Biochemist: The target is a response regulatory domain-containing protein from Phyllobacterium.

Target sequence: MIVDGSPVVRKVARRIIASDTTFVTTADTGFQTIAACSVEMPDVIILDSALSDMPAPDIITQVRALPGGENSKIYLCLPEIDVTKIMRAKRAGAAGYLLKPFNRASIAEILPQVPMAG

Starting minibinder: NIPKLNVTEEQRRKLLDTAARLRRAGYSDPIEVIDMLIMKAAEEVPDAEAVEAVDDYLLRAADGGASADEILDLFERIVNQ

Predicted starting complex, target first:
Amino acid sequence: MIVDGSPVVRKVARRIIASDTTFVTTADTGFQTIAACSVEMPDVIILDSALSDMPAPDIITQVRALPGGENSKIYLCLPEIDVTKIMRAKRAGAAGYLLKPFNRASIAEILPQVPMAG
Amino acid sequence: NIPKLNVTEEQRRKLLDTAARLRRAGYSDPIEVIDMLIMKAAEEVPDAEAVEAVDDYLLRAADGGASADEILDLFERIVNQ
Repeated sequence: MIVDGSPVVRKVARRIIASDTTFVTTADTGFQTIAACSVEMPDVIILDSALSDMPAPDIITQVRALPGGENSKIYLCLPEIDVTKIMRAKRAGAAGYLLKPFNRASIAEILPQVPMAG
Repeated sequence: NIPKLNVTEEQRRKLLDTAARLRRAGYSDPIEVIDMLIMKAAEEVPDAEAVEAVDDYLLRAADGGASADEILDLFERIVNQ
């Protein structure tokens, strides 16, 4: 699942990630993310750090509280290293982070079930 | 008709820095270069319609045979308007 407020970021991210074996869904708000995860929990969530309606740690906490929520790998997506934001996201249950702009190589590193911790 | 992208000096600097890094990395696929340039532009520039117009322009140039370097040249021209 791609979570970003920008329709252009969602369009480009879908263009990078989509394949015959990868199903891509999108959400543009924290509320939509939680609602979608209540219906079907994604394997991987790429969560923008700057959504307008909810802080990313709050979204992660609420997703983790849902049935099956511990099974999703959640990556905080941000434009540059921000230790405070990354730490808060990891404390809430994020598996790691992903820098923008990303490419297929960056995505391939996070598709394994074990997070790539540097 | 080159699309217009209104940017602050700070935004322009960040976008040109990204273009320079991609040029040094030596990507040969124009589509991959467009993907990374537009993702950065969408993050820096709040006007989503303007960024989408740039995405469409660069994609059309690539369909017309523009190389990765030509895509970078076009993007730099757009940013420096």

Structural biologist: All structures and binding effects here are computed rather than measured.

Biochemist: What happens in the first round, with binder Ile38 to Phe?

Structural biologist: Computed binding goes down sharply. Ile38, in helix 2, rests against target Val12, and the variant has no reliable modelled placement. The ring is probably too bulky there. The starting design remains the parent sequence, on which each round builds until a variant outranks it.

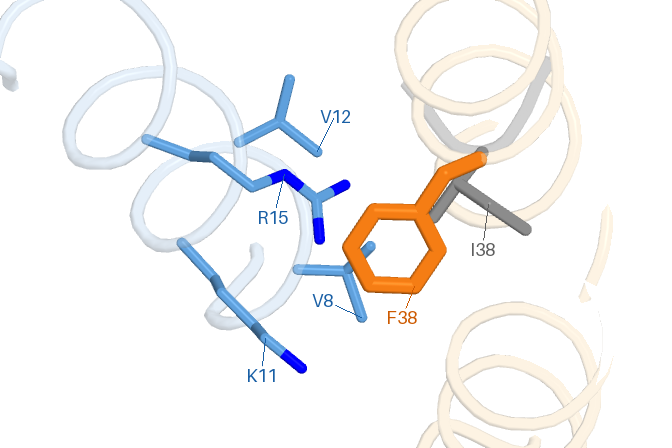
Ile38 to Phe, with the old side chain gray, the new one orange, and target Val8, Lys11, Val12 and Arg15 blue. The close-ups each come from a single predicted structure, whose polar contacts are dashed; the text counts only contacts that most of the models share.

Biochemist: And Glu52 to Phe, in helix 3?

Structural biologist: Predicted affinity is about the same. A salt bridge to target Lys11 gives way to packing against Pro7, Val8 and Lys11, while binder Glu43 gains a bridge to target Lys100. These changes may cancel out, and Glu52 stays.

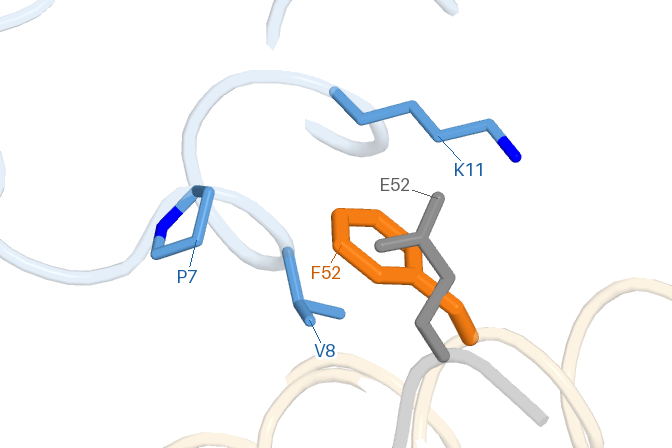
Glu52 to Phe beside target Pro7, Val8 and Lys11.

Biochemist: What about Leu59 to Trp?

Structural biologist: Computed binding hardly moves, so Leu stays. Either helix 3 side chain lies against target Arg15, suggesting that the larger ring adds little. Elsewhere, contacts are both gained and lost.

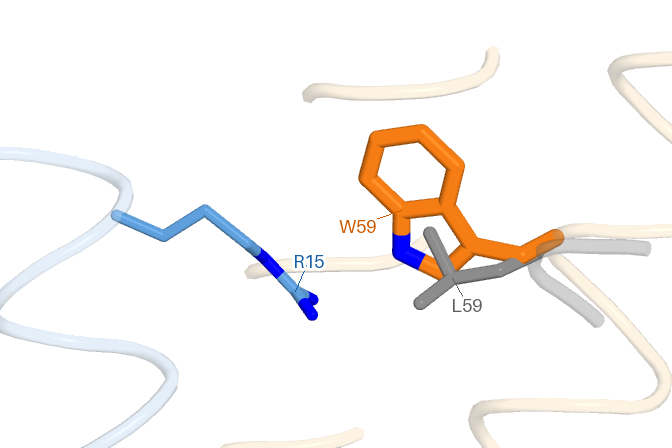
Leu59 to Trp beside target Arg15.

Biochemist: How do Ile34 to Ser and Met39 to Asp fare together?

Structural biologist: This helix 2 pair is predicted to diminish binding greatly and is dropped. Ile34 only grazes target Arg15, but Met39 nestles among target Val12, Lys100, Pro101 and Phe102. Burying a charge in that largely nonpolar patch is a likely cost, though the variant's placement is uncertain and neither substitution is isolated.

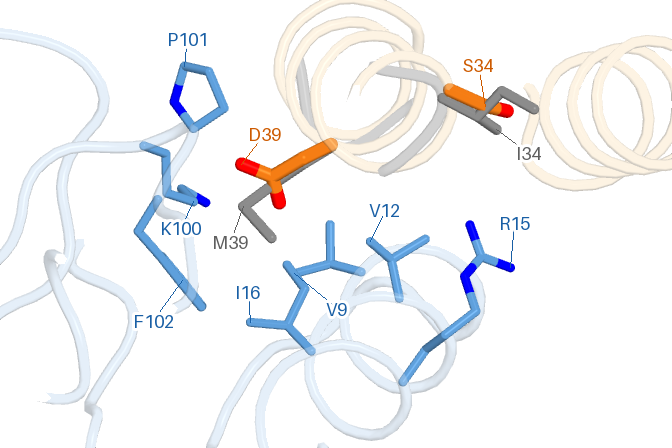
Met39 to Asp and Ile34 to Ser, overlaid on the parent's pose, with target Val9, Val12, Arg15, Ile16, Lys100, Pro101 and Phe102.

Biochemist: And Met36 to Val with Ala42 to Leu?

Structural biologist: Predicted affinity is lower, so neither is kept. In the parent's helix 2, Met36 meets target Pro101 and Asn103, and Ala42 meets target Val8. Val may fall short or Leu may crowd, but there is no dependable model of this complex to say which.

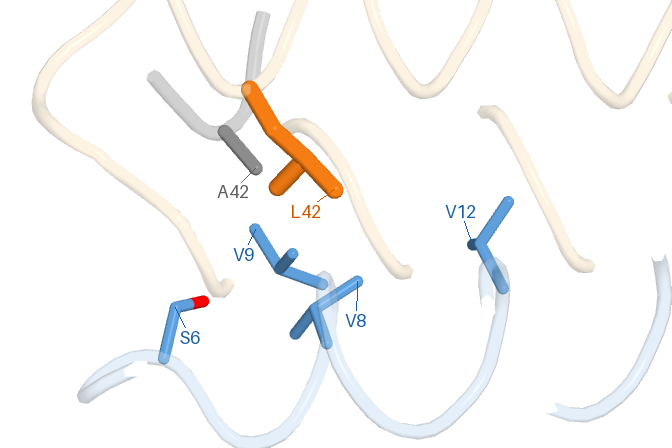
Ala42 to Leu near target Ser6, Val8, Val9 and Val12.

Biochemist: What comes of Asp35 to His with Glu52 to Asp?

Structural biologist: Computed binding is essentially unchanged, and the parent sequence stands. In helix 2, His35 still touches target Val12 and Ile16, replacing the salt bridge to Arg15 with packing and a hydrogen bond. Asp52 preserves the bridge to target Lys11, so both seem adequate stand-ins.

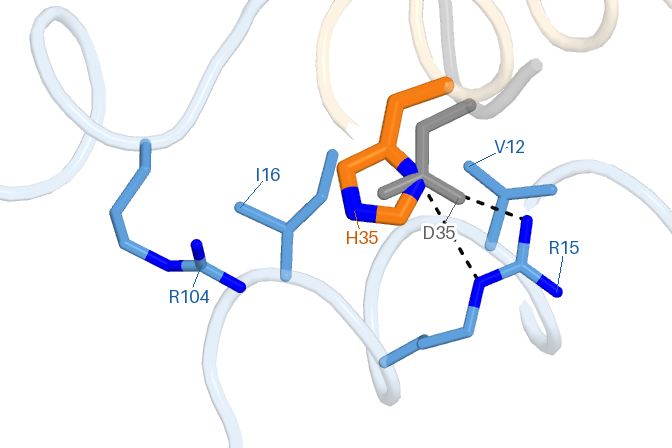
Asp35 to His near target Val12, Arg15, Ile16 and Arg104.

Biochemist: What about Met39 to Ile?

Structural biologist: Computed binding goes up sharply, and Ile39 enters the parent sequence. It touches the same target residues as Met, namely Val12, Lys100, Pro101 and Phe102, so the contacts alone don't explain the gain. A branched, less flexible side chain may fit more snugly and give up less freedom on burial.

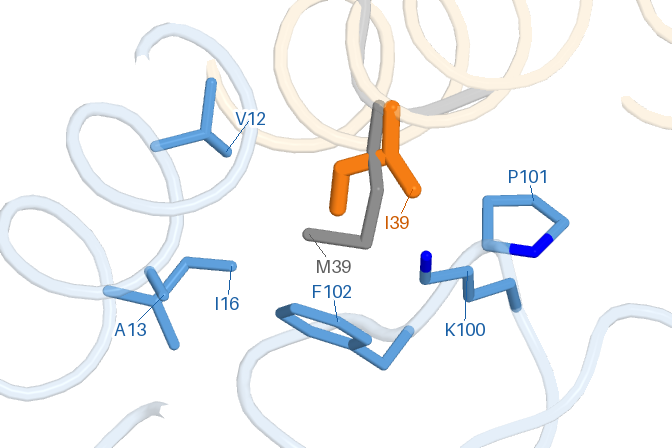
Met39 to Ile among target Val12, Ala13, Ile16, Lys100, Pro101 and Phe102.

Biochemist: And a round with Glu32 to Asp and Glu43 to Met, both in helix 2?

Structural biologist: Together they are predicted to boost binding, and both carry forward. Glu32 hydrogen-bonds to target Asn103, whereas Asp32 just brushes target Arg104. Glu43 touches target Pro79 and bridges to Lys100, but lies near the target's negative Asp48. Met43 packs against Pro79 and Lys100, plausibly relieving that repulsion, and binder Lys40 now reaches target Pro101. Neither substitution can be credited alone.

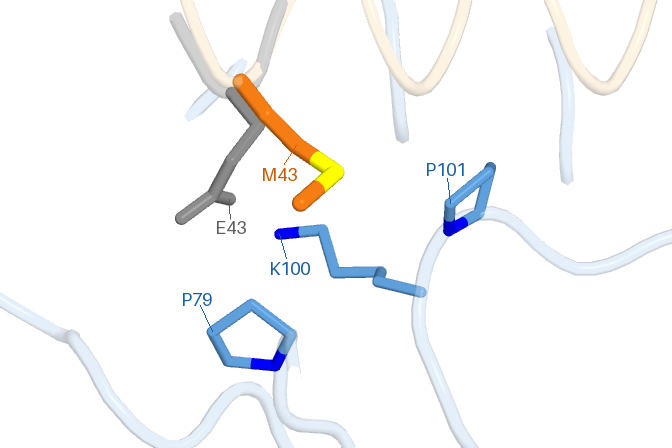
Glu43 to Met beside target Pro79, Lys100 and Pro101.

Biochemist: How about Met36 to Tyr with Val51 to Ala?

Structural biologist: Predicted affinity is higher, and both join the parent sequence. Tyr36 retains contact with target Pro101 and Asn103 and adds Phe102, while Ala51, in helix 3, still touches target Val8. Target Asn103 also gains a backbone hydrogen bond with binder Asp32 and packing from binder Asp35. Fuller coverage of this target loop may help, though the smaller residue at 51 could matter too.

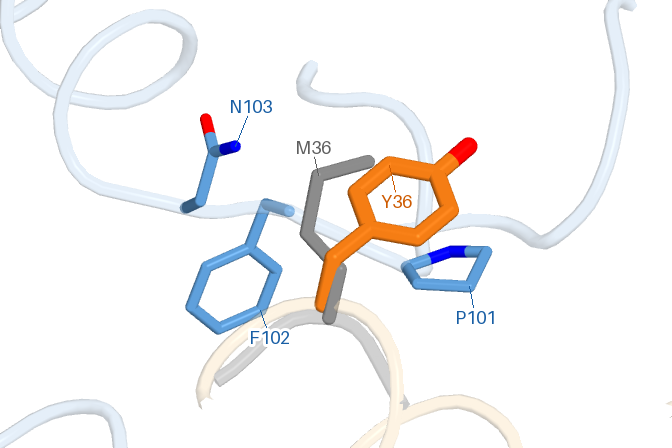
Met36 to Tyr beside target Pro101, Phe102 and Asn103.

Biochemist: What do Met43 to Phe and Ala51 to Lys do?

Structural biologist: Computed binding goes down steeply, and both are discarded. Met43 lies against target Pro79, Lys100 and Pro101, and Ala51 against target Val8. The variant cannot be placed with confidence, but a rigid ring or a long, charged side chain might fit these spots poorly.

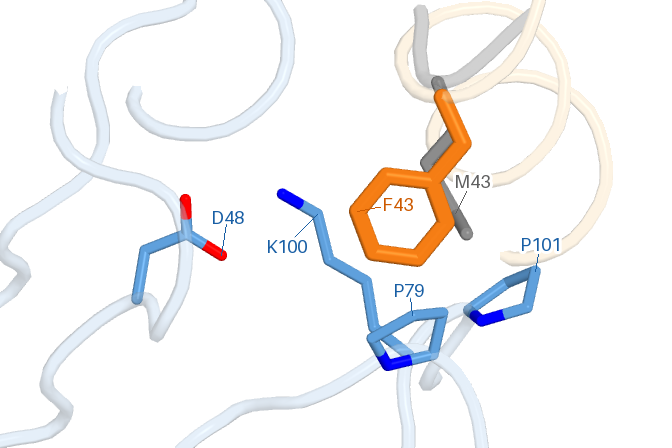
Met43 to Phe, overlaid on the parent's pose, with target Asp48, Pro79, Lys100 and Pro101.

Biochemist: And Ala42 to Phe with Glu52 to Leu?

Structural biologist: The pair is predicted to diminish binding and is not kept. Ala42 skims target Ser6, Val8 and Val9, while Phe presses against Ser6 and Val8. Leu52 trades the bridge to target Lys11 for contact with Val8. Crowding, the lost charge pair or both could be responsible.

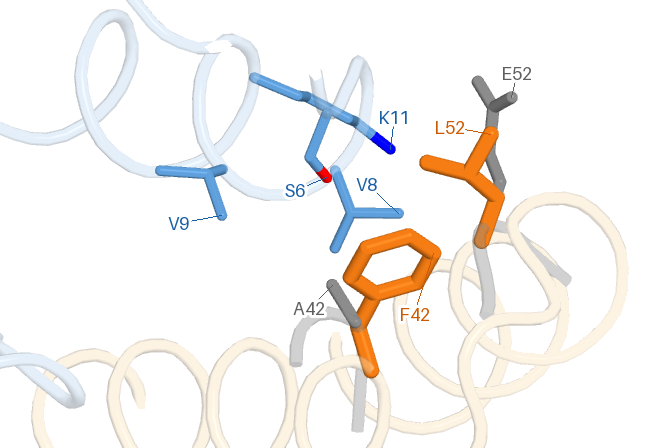
Ala42 to Phe and Glu52 to Leu near target Ser6, Val8, Val9 and Lys11.

Biochemist: What about Ile34 to Tyr with Glu52 to Ile?

Structural biologist: Predicted affinity is much lower, so the parent sequence holds. Tyr34 remains peripheral, and Ile52 touches target Pro7 instead of pairing with Lys11. Despite new packing on target Val8 and Val9, binder Tyr27 and Asp32 lose hydrogen bonds to target Asn103, and binder Asp29 loses its bridge to target Arg104. The binder may be shifting away from that edge.

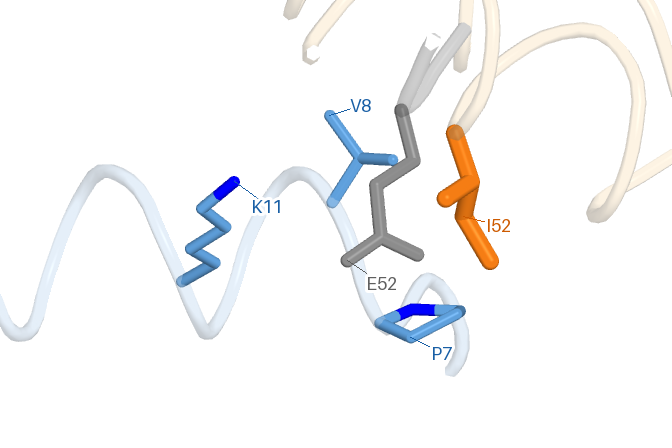
Glu52 to Ile beside target Pro7, Val8 and Lys11.

Biochemist: How does Tyr36 to Leu fare?

Structural biologist: Computed binding stays about level, and Tyr remains. Leu covers the same target Pro101, Phe102 and Asn103, so a ring seems unnecessary. Binder Tyr27 and Asp32 lose their hydrogen bonds here too, suggesting that this loss alone costs little.

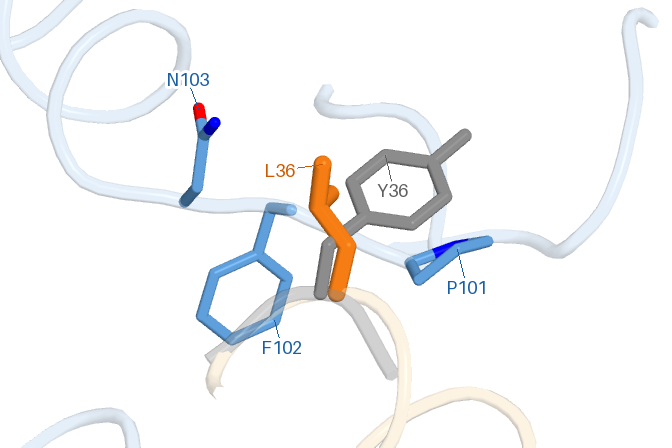
Tyr36 to Leu beside target Pro101, Phe102 and Asn103.

Biochemist: And Ile39 to Tyr?

Structural biologist: Computed binding goes down, so Ile stays. Tyr keeps Ile's partners and adds target Val9, but the binder loses those hydrogen bonds to target Asn103 and the bridge from its Asp29 to target Arg104. The larger side chain may push the surfaces out of register.

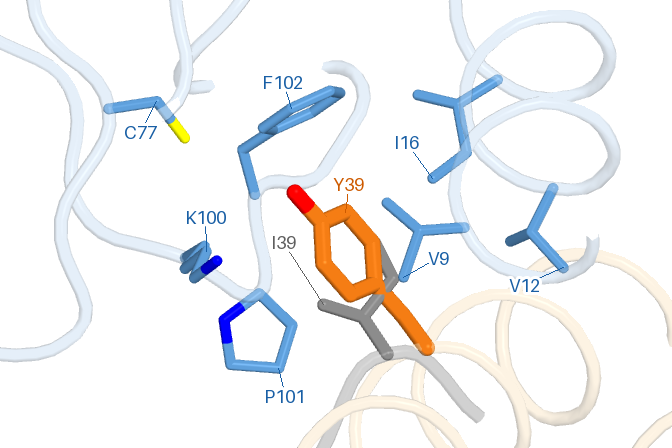
Ile39 to Tyr among target Val9, Val12, Ile16, Cys77, Lys100, Pro101 and Phe102.

Biochemist: What happens with Tyr27 to Arg and Asp55 to His?

Structural biologist: Predicted affinity is lower, and neither is adopted. Arg27, in a binder loop, loses Tyr's hydrogen bond to target Asn103. His55, in helix 3, rests on target Val8 and Lys11 without Asp's salt bridges to Lys11 and Arg15. Bridges to target Arg104 also vanish, so weaker charge pairing is a plausible cause.

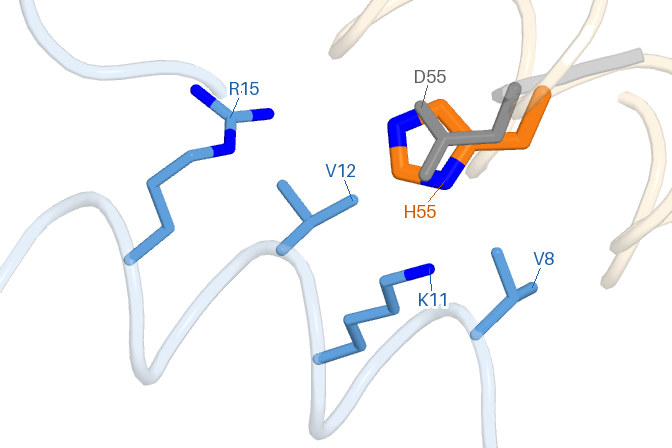
Asp55 to His near target Val8, Lys11, Val12 and Arg15.

Biochemist: And Ile39 to Leu with Asp56 to Trp?

Structural biologist: These substitutions are predicted to diminish binding and are left out. Leu39 gains target Val9 but loses Lys100. In helix 3, Asp56 bridges to target Lys11, whereas Trp finds no lasting partner. Either the altered shape or the missing charge could matter.

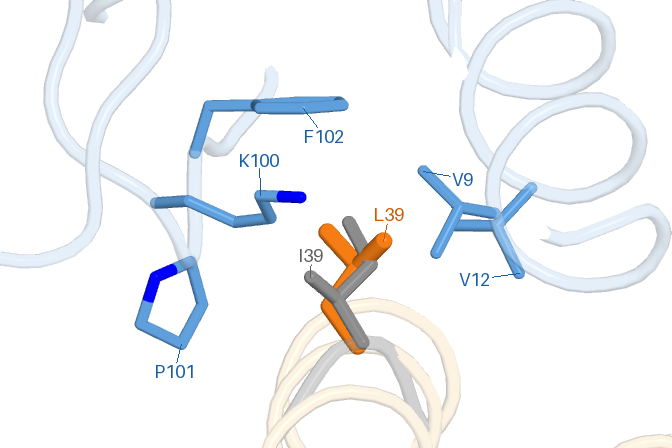
Ile39 to Leu among target Val9, Val12, Lys100, Pro101 and Phe102.

Biochemist: Which design ranks highest overall?

Structural biologist: The one combining Glu32 to Asp, Met36 to Tyr, Met39 to Ile, Glu43 to Met and Val51 to Ala. Its predicted affinity is far higher than the starting design's, and its interface is modelled with confidence.

Final sequence: NIPKLNVTEEQRRKLLDTAARLRRAGYSDPIDVIDYLIIKAAMEVPDAEAAEAVDDYLLRAADGGASADEILDLFERIVNQ

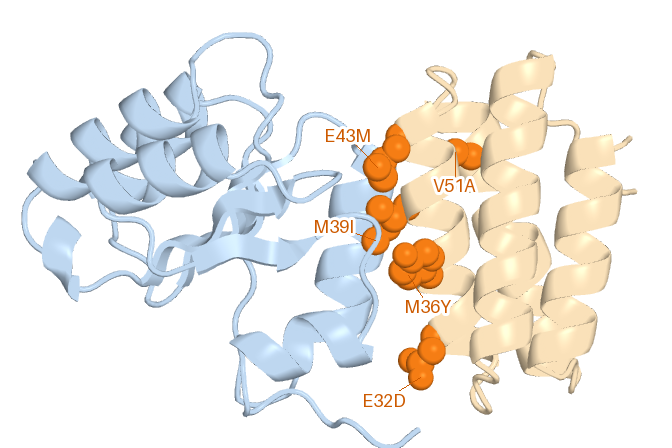
The final complex, with the target pale blue, the binder pale orange and side chains that differ from the start as orange spheres.

Biochemist: So what does this target want from a binder?

Structural biologist: The predictions favor a nonpolar face on helix 2, with Ile38 and Ile39 against target Val12 and Ile39 also reaching the target loop from Lys100 to Phe102. Tyr or Leu at binder position 36 covers target Pro101 to Asn103. Met43 by target Pro79 and a small Ala51 by target Val8 are favored too, though each only as part of a pair.

Around this core, the predictions favor acidic side chains: binder Asp35, Glu52, Asp55 and Asp56 facing target Lys11 and Arg15, and binder Asp29 and Asp32 facing target Arg104. Positions 35 and 52 tolerate some alternatives. The clearest things to avoid are Phe at 38 and Tyr at 39. Paired substitutions also caution against charge at 39 or 51, bulk at 42, a ring at 43, and removing the acids at 55 or 56.